# Reshaping a minibinder, one step at a time

Our target is an HTH lysR-type domain-containing protein from Pseudomonadota.

Here is its sequence: MRRTFNELYAFTVVARHRSFTSAAAHLGMSQSALSQTVKNLEENLGVRLLTRSTRSVSPTEAGERLLSRLGPQFDEMEDALEALNSDR

And here is the minibinder we start from: SEEEEKEEEIEEIEELFEEIDDLIEELRRAGKNSPDVIAVDAFVDWNQEVFSELAGSKPIRRAIIRNLRVFLEMLREVRAQ

Predicted structure:
Amino acid sequence: MRRTFNELYAFTVVARHRSFTSAAAHLGMSQSALSQTVKNLEENLGVRLLTRSTRSVSPTEAGERLLSRLGPQFDEMEDALEALNSDR
Amino acid sequence: SEEEEKEEEIEEIEELFEEIDDLIEELRRAGKNSPDVIAVDAFVDWNQEVFSELAGSKPIRRAIIRNLRVFLEMLREVRAQ
Repeated sequence: MRRTFNELYAFTVVARHRSFTSAAAHLGMSQSALSQTVKNLEENLGVRLLTRSTRSVSPTEAGERLLSRLGPQFDEMEDALEALNSDR
Repeated sequence: SEEEEKEEEIEEIEELFEEIDDLIEELRRAGKNSPDVIAVDAFVDWNQEVFSELAGSKPIRRAIIRNLRVFLEMLREVRAQ
């Protein structure tokens, strides 16, 4: 389950950046490792989440739906965790 | 009181986890293990890990409650399909 969670997080970063290069830099990963991570997620879910062309990366309809539903929930938890660290 | 509020929030979280677990199992038995169900299950497990370590933090409890309510709604939508 933790692998699937990490893969979902990586997907949200790629989808928001619309760029594997930018997302990889943000995550501290190589671009090839990030691309494989998203491919693994898509295989696990049985659905394409990103469309890729020579010029662009963008969410599919399924990717947009997943991003819109889960992205804000991840952000709320990260914000709460950051607030806890700030109170030290 | 602050202690009573904490106990109420913890009870709500535990009830939400139980309801979500039951619904995920129901959907899987019905052959509805869609991408949404798989993703929700992973996020719920993460919230459970956070809860097990940080239930003493009110911002954390509130974030978990908000997350779990959204996840429950997502699962109910899958059931209705």

All the structures and outcomes we discuss are computed predictions, and none has been tested by experiment.

## Step 1: D45E/L54H

Let's begin in the binder's second helix with D45E/L54H. Asp45 rests against the target's Met1, and Leu54 against its Leu84.

What this pair does to predicted binding is strengthen it greatly, so it becomes our running best. Glu45 stays on Met1, His54 reaches the target's Leu81 as well as Leu84, and binder Ile64 now meets target Met77. Broader coverage of that hydrophobic surface may be the reason, though we can't divide the credit between the mutations.

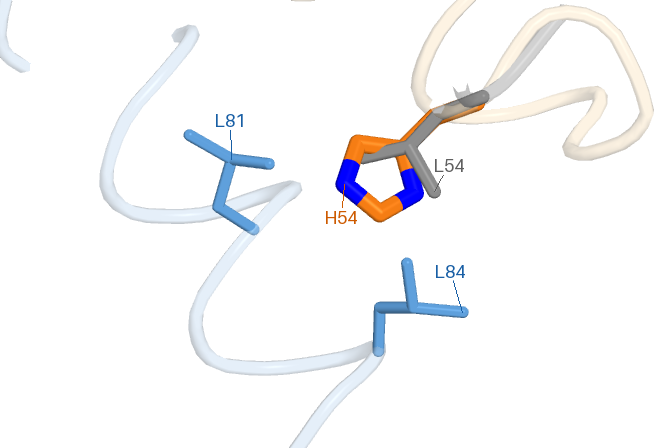
Here is L54H, with the old side chain in gray, the new one in orange, and the target's Leu81 and Leu84 in blue. Here and below, any dashes link polar atoms that lie close in one sampled model; a bond that most other predictions lack is treated as absent in the text.

## Step 2: A42L

Now take A42L, on the same helix. The binder's small Ala42 sits against the target's Met1, Thr4 and Phe5.

In the A42L variant, modelled recognition of the target is far poorer than in the running best, and we keep alanine. Leu42 holds on to Thr4 alone. The damage also spreads, with binder Ala39 leaving target Leu8 and binder Phe43 leaving Phe5. Probably the larger side chain doesn't fit and pushes its neighbors out of position.

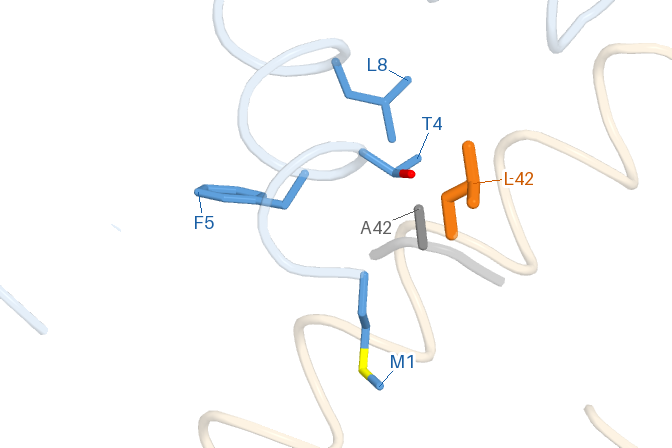
We see A42L beside the target's Met1, Thr4, Phe5 and Leu8.

## Step 3: N67T

N67T takes us to the binder's third helix, where Asn67 lies against target Gln73 and hydrogen-bonds to its backbone.

On the matter of N67T, predicted binding improves, and we carry it forward. Thr67 also hydrogen-bonds to Gln73. Binder Phe43 trades the target's Leu8 and Leu70 for Gln73 and Met77, while binder Asp36 gains a salt bridge to target Arg69. This mutation comes alone, so it earns the credit. Perhaps the shorter threonine lets the helices settle differently while preserving a polar link.

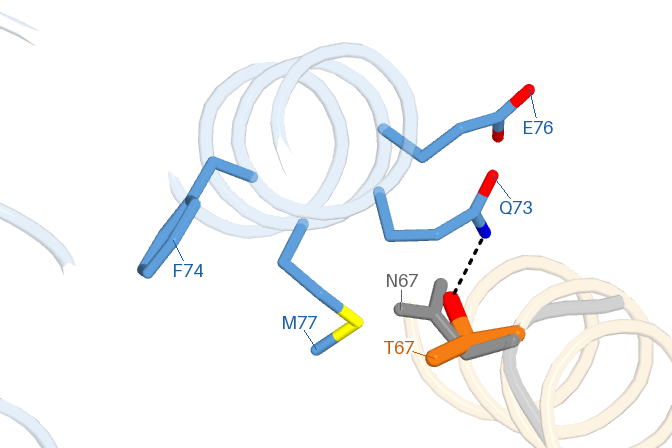
N67T appears with the target's Gln73, Phe74, Glu76 and Met77.

## Step 4: W46Y/G56S/R66K

Next comes W46Y/G56S/R66K. Trp46, in the binder's second helix, spans the target's Phe5, Met77 and Leu81. Gly56 sits in a loop with no lasting target contact, and Arg66, in the third helix, pairs with target Glu76.

What these mutations do to computed binding is leave it about as it is, so we don't adopt them. Tyr46 lies against the target's Arg2 and Phe5, Ser56 stays out of the interface, and Lys66 keeps the salt bridge. Retaining an aromatic ring and a positive charge may explain the tie.

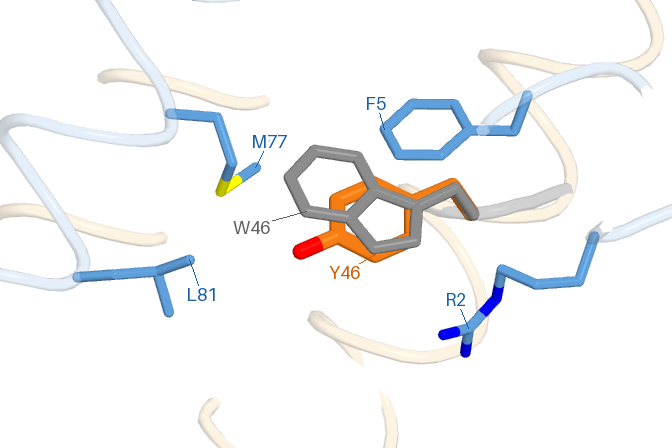
This view shows W46Y with the target's Arg2, Phe5, Met77 and Leu81.

## Step 5: E45Q/W46Y/F71Y

Here is that tyrosine in different company, E45Q/W46Y/F71Y. Binder Glu45 touches target Met1, Trp46 sits as before, and Phe71, in the third helix, meets the target's Leu70 and Gln73.

In this variant, recognition is predicted to be much poorer than in the running best. Gln45 keeps Met1 and Tyr46 keeps Phe5 and Met77, but Tyr71 only grazes its partners, and binder Thr67 loses its hydrogen bond. A hydroxyl at position 71 may disturb close packing, although the lost charge at 45 could matter too.

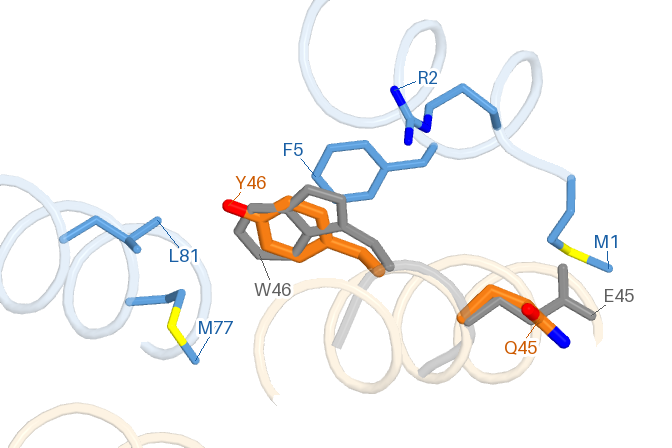
W46Y and E45Q are drawn with the target's Met1, Arg2, Phe5 and Met77.

## Step 6: A39S/F43P/E45Q

A39S/F43P/E45Q falls entirely within the binder's second helix. Ala39 touches the target's Leu8, Phe43 nestles among its Phe5, Gln73, Phe74 and Met77, and Glu45 meets its Met1.

As for this combination, expected binding suffers badly. The binder can't be placed reliably on the target, so we have no new contacts to read. Proline is the natural suspect, since it removes a central aromatic ring and interrupts a helix's backbone hydrogen bonds, but we never see it alone.

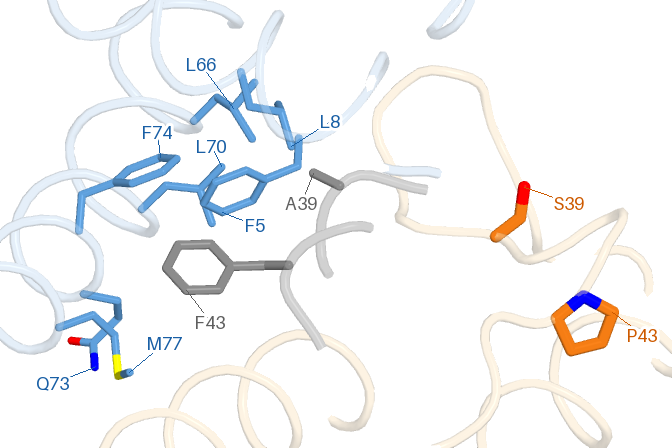
With the variant laid onto the earlier pose, F43P and A39S appear by the target's Phe5, Leu8, Gln73 and Phe74.

## Step 7: D36N/F71I

Now consider D36N/F71I. Asp36, early in the binder's second helix, forms a salt bridge with target Arg69, and binder Phe71 leans on the target's Leu70 and Gln73.

What the pair does to predicted binding is weaken it sharply. Neutral Asn36 can't form the bridge and merely brushes the target's Ala62 and Arg65. Ile71 keeps Leu70 but loses Gln73, and binder Pro35 and Ala39 slip off target Leu45 and Leu8. The missing charge, the missing ring or both could be responsible.

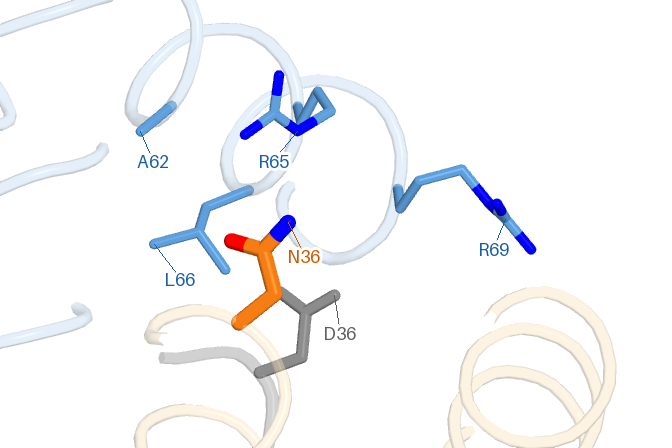
Here D36N is shown with the target's Ala62, Arg65, Leu66 and Arg69.

## Step 8: I38G/E49L/P59R

In I38G/E49L/P59R, the sites are well spread out. On the binder's second helix, Ile38 touches target Leu45 and Glu49 pairs with target Arg2. On the third, Pro59 rests on the target's Ala80 and Ala83.

For this variant, modelled recognition falls far below that of the running best. Gly38 hardly reaches Leu45, Leu49 finds no stable partner, and Arg59 keeps proline's contacts. Losing both a hydrophobic contact and a salt bridge is a plausible cause, and glycine may also loosen the helix.

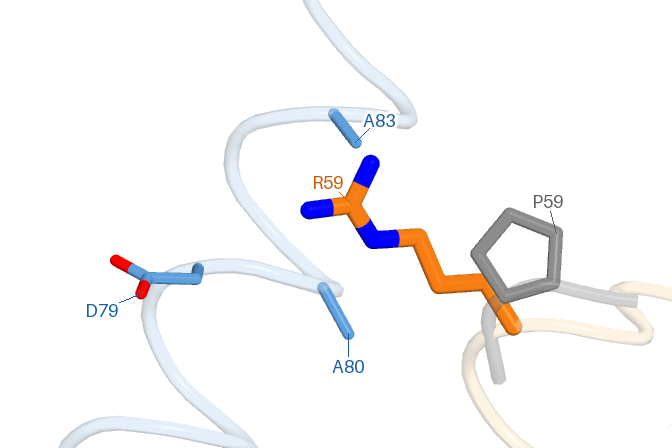
We see P59R next to the target's Asp79, Ala80 and Ala83.

## Step 9: V44T/W46Y/Q48K

V44T/W46Y/Q48K changes a short stretch of the binder's second helix. Neither Val44 nor Gln48 touches the target consistently, while Trp46 covers its Phe5, Met77 and Leu81.

On the matter of these mutations, computed binding improves, and all three join the running best. Tyr46 lies against the target's Arg2 and Phe5, while Thr44 and Lys48 remain off the interface. The contacts don't explain the gain. Notice that W46Y has now appeared in a tie, a large loss and an improvement, so we can't credit tyrosine by itself.

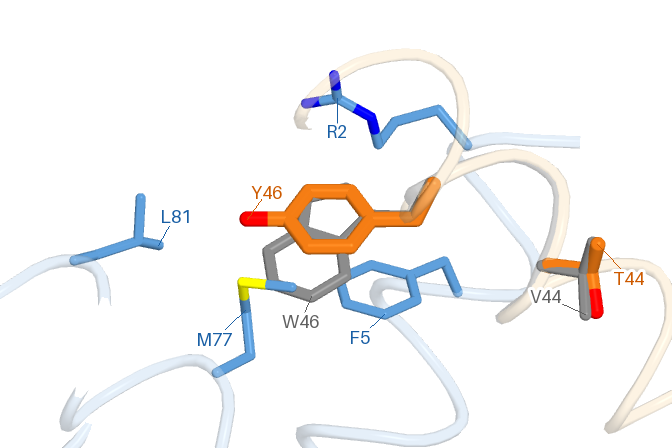
W46Y and V44T are shown with the target's Arg2, Phe5, Met77 and Leu81.

## Step 10: P35V/P59R/M74G

From there we try P35V/P59R/M74G. Pro35, in the binder's second helix, touches the target's Leu45 and Val47. In the third helix, Pro59 meets target Ala80 and Ala83, and Met74 lies along target Arg69.

What this set does to predicted binding is weaken it. Val35 adds target Leu66 and Arg59 keeps both alanines, but Gly74 scarcely meets Arg69, and binder Glu77 loses its salt bridge to that residue. Stripping away the methionine may cost more than valine brings.

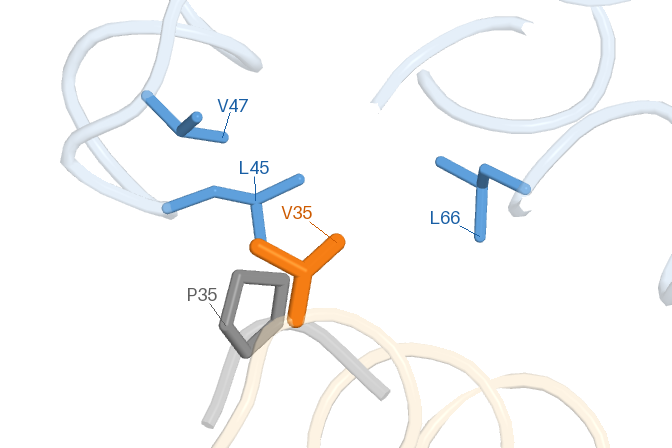
This is P35V beside the target's Leu45, Val47 and Leu66.

## Step 11: I60R

Now a single mutation, I60R. Ile60, in the binder's third helix, sits against the target's Ala80, Leu81 and Leu84.

In the I60R variant, expected recognition is poorer than in the running best. Arg60 only skims the target's Met77, Ala80 and Leu81, and binder His54 comes away from Leu84. This patch is nonpolar, so it probably offers a charged group little in return for shedding water.

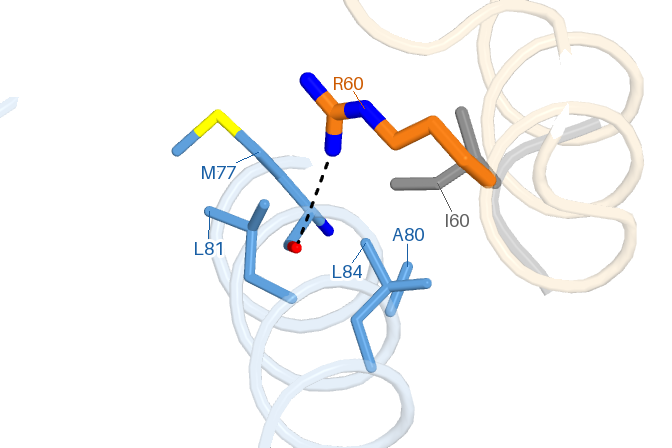
I60R is drawn among the target's Met77, Ala80, Leu81 and Leu84.

## Step 12: I60L

Let's stay at that position for I60L, again starting from binder Ile60 on the target's Ala80, Leu81 and Leu84.

When it comes to I60L, modelled binding is essentially unaffected, and isoleucine stays. Leu60 touches the target's Met77 and Ala80, a shifted but still nonpolar footprint. Taken with the arginine result, this suggests that hydrophobic character matters more here than the exact branching.

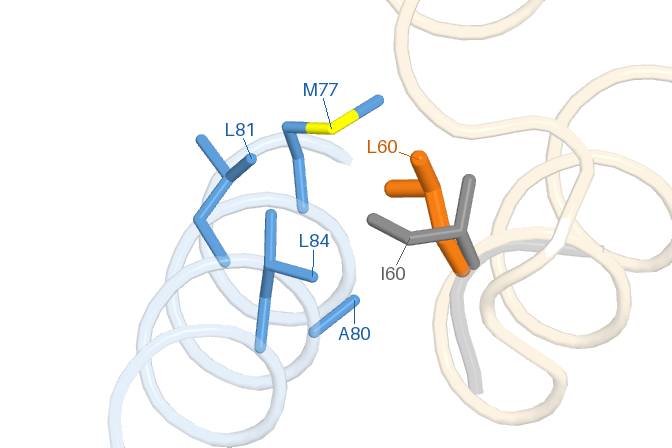
Here is I60L with the target's Met77, Ala80, Leu81 and Leu84.

## Step 13: D36Y/I38F

D36Y/I38F puts aromatic rings into the binder's second helix. In the current running best, Asp36 just brushes target Leu66, and Ile38 rests on target Leu45.

What the rings do to computed binding is weaken it. Yet both reach more of the target: Tyr36 meets its Arg65 and Leu66, and Phe38 its Thr4, Asn44 and Leu45. These contacts don't account for the loss, and they remind us that touching more surface need not mean fitting it better.

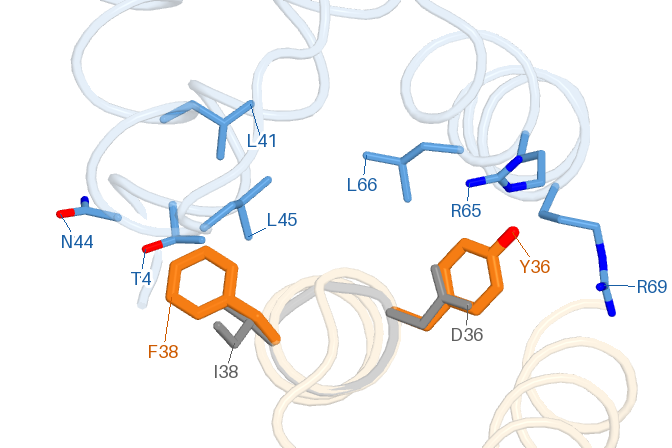
I38F and D36Y appear with the target's Thr4, Asn44, Leu45, Arg65 and Leu66.

## Step 14: D41I/A42M/R66Y

We turn to D41I/A42M/R66Y. Binder Asp41 touches the target's Met1, Ala42 touches its Met1 and Thr4, and Arg66 forms the salt bridge with its Glu76.

In this variant, predicted recognition is far poorer than in the running best. Ile41 loses hold of the target, Met42 extends to its Thr4, Leu8 and Leu41, and Tyr66 meets Glu76 without a charge to pair. Binder Ala39 leaves Leu8, just as with A42L, so crowding at 42 may be compounding the lost bridge.

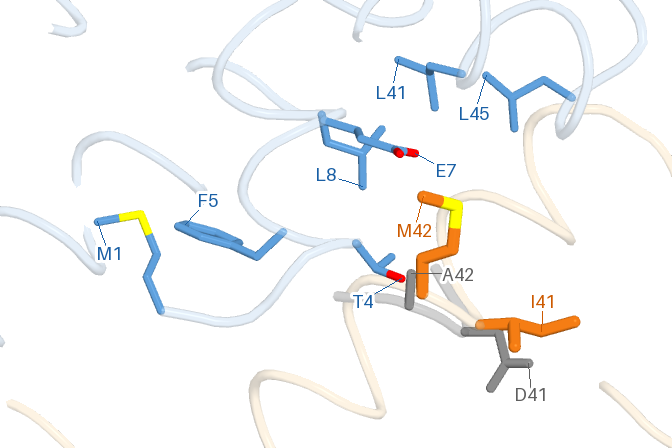
We see A42M and D41I near the target's Met1, Thr4, Leu8 and Leu41.

## Step 15: D41Y/Y46K

D41Y/Y46K faces the start of the target chain, where binder Asp41 meets target Met1 and binder Tyr46 meets target Arg2 and Phe5.

On the matter of this pair, expected binding suffers heavily. Neither new side chain stays in touch with the target, and binder Glu49 loses its bridge to Arg2. Lysine takes a ring away from Phe5 and brings positive charge near Arg2, which may explain the loss, though Tyr41 could share the blame.

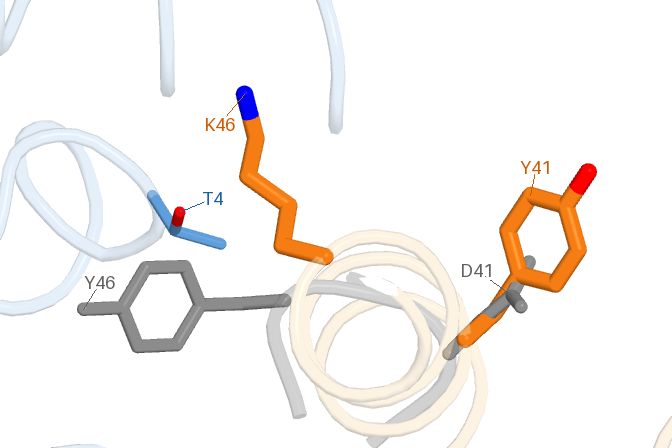
With the old binder laid onto the new pose, Y46K and D41Y are shown with the target's Thr4.

## Step 16: D36E/A39V/N47L

Now look at D36E/A39V/N47L, in the binder's second helix. Ala39 sits on target Leu8, while Asp36 and Asn47 lightly touch target Leu66 and Met77, respectively.

What these mutations do to modelled binding is leave it much the same, so the running best stands. Val39 reaches the target's Leu8, Leu45, Leu66 and Leu70, Leu47 settles on Met77, and Glu36 remains peripheral. Losses elsewhere may cancel those gains, as binder Tyr46 leaves target Arg2 and binder Val50 leaves Met77.

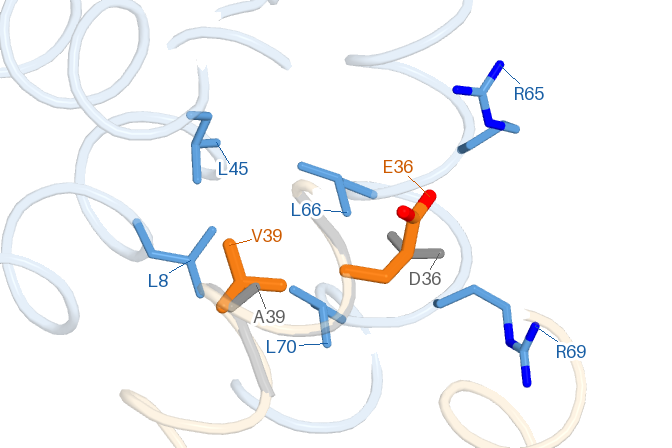
A39V and D36E are drawn with the target's Leu8, Leu45, Arg65, Leu66 and Leu70.

## What this target wants

Our overall best is the design from step 9. It carries V44T/D45E/W46Y/Q48K/L54H/N67T and is predicted to bind far better than the start, with a confidently modelled interface.

Here is its sequence: SEEEEKEEEIEEIEELFEEIDDLIEELRRAGKNSPDVIAVDAFTEYNKEVFSEHAGSKPIRRAIIRTLRVFLEMLREVRAQ

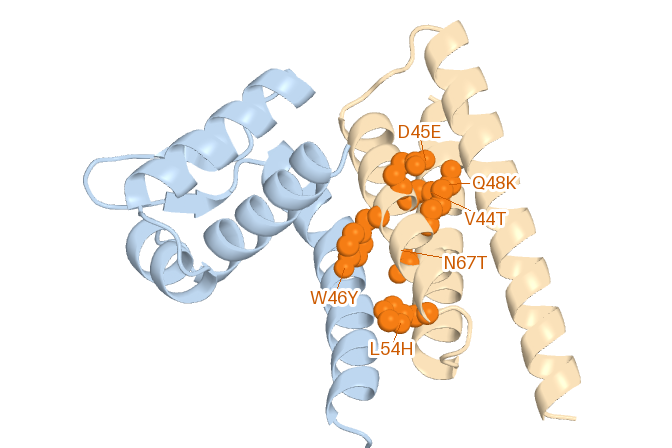
The whole final complex shows the target in pale blue, the binder in pale orange, and side chains changed from the start as orange spheres.

So what should we take away? The predictions favor two binder helices covering a largely hydrophobic surface. On the second helix, they favor a small Ala42 against target Met1 and Thr4, with aromatic rings at 43 and 46 around target Phe5. Either tryptophan or tyrosine can serve at 46. Nonpolar residues at 35, 38 and 39 cover the target's Leu8, Leu45 and Val47, and His54, which arrives together with Glu45, meets its Leu84.

On the third helix, the predictions favor isoleucine or leucine at 60, threonine at 67 hydrogen-bonding to target Gln73, Phe71 on target Leu70, and Met74 along target Arg69. Around that core they favor complementary charges: Glu49 for the target's Arg2, arginine or lysine at 66 for its Glu76, and Glu77 for its Arg69.

The clearest things to avoid are leucine at 42 and arginine at 60, since each lowers predicted binding on its own. More tentatively, the combined mutations argue against proline at 43, glycine at 38 or 74, lysine at 46, replacing Phe71, and giving up those salt bridges. And the predictions give us no reason to enlarge a side chain simply to collect contacts.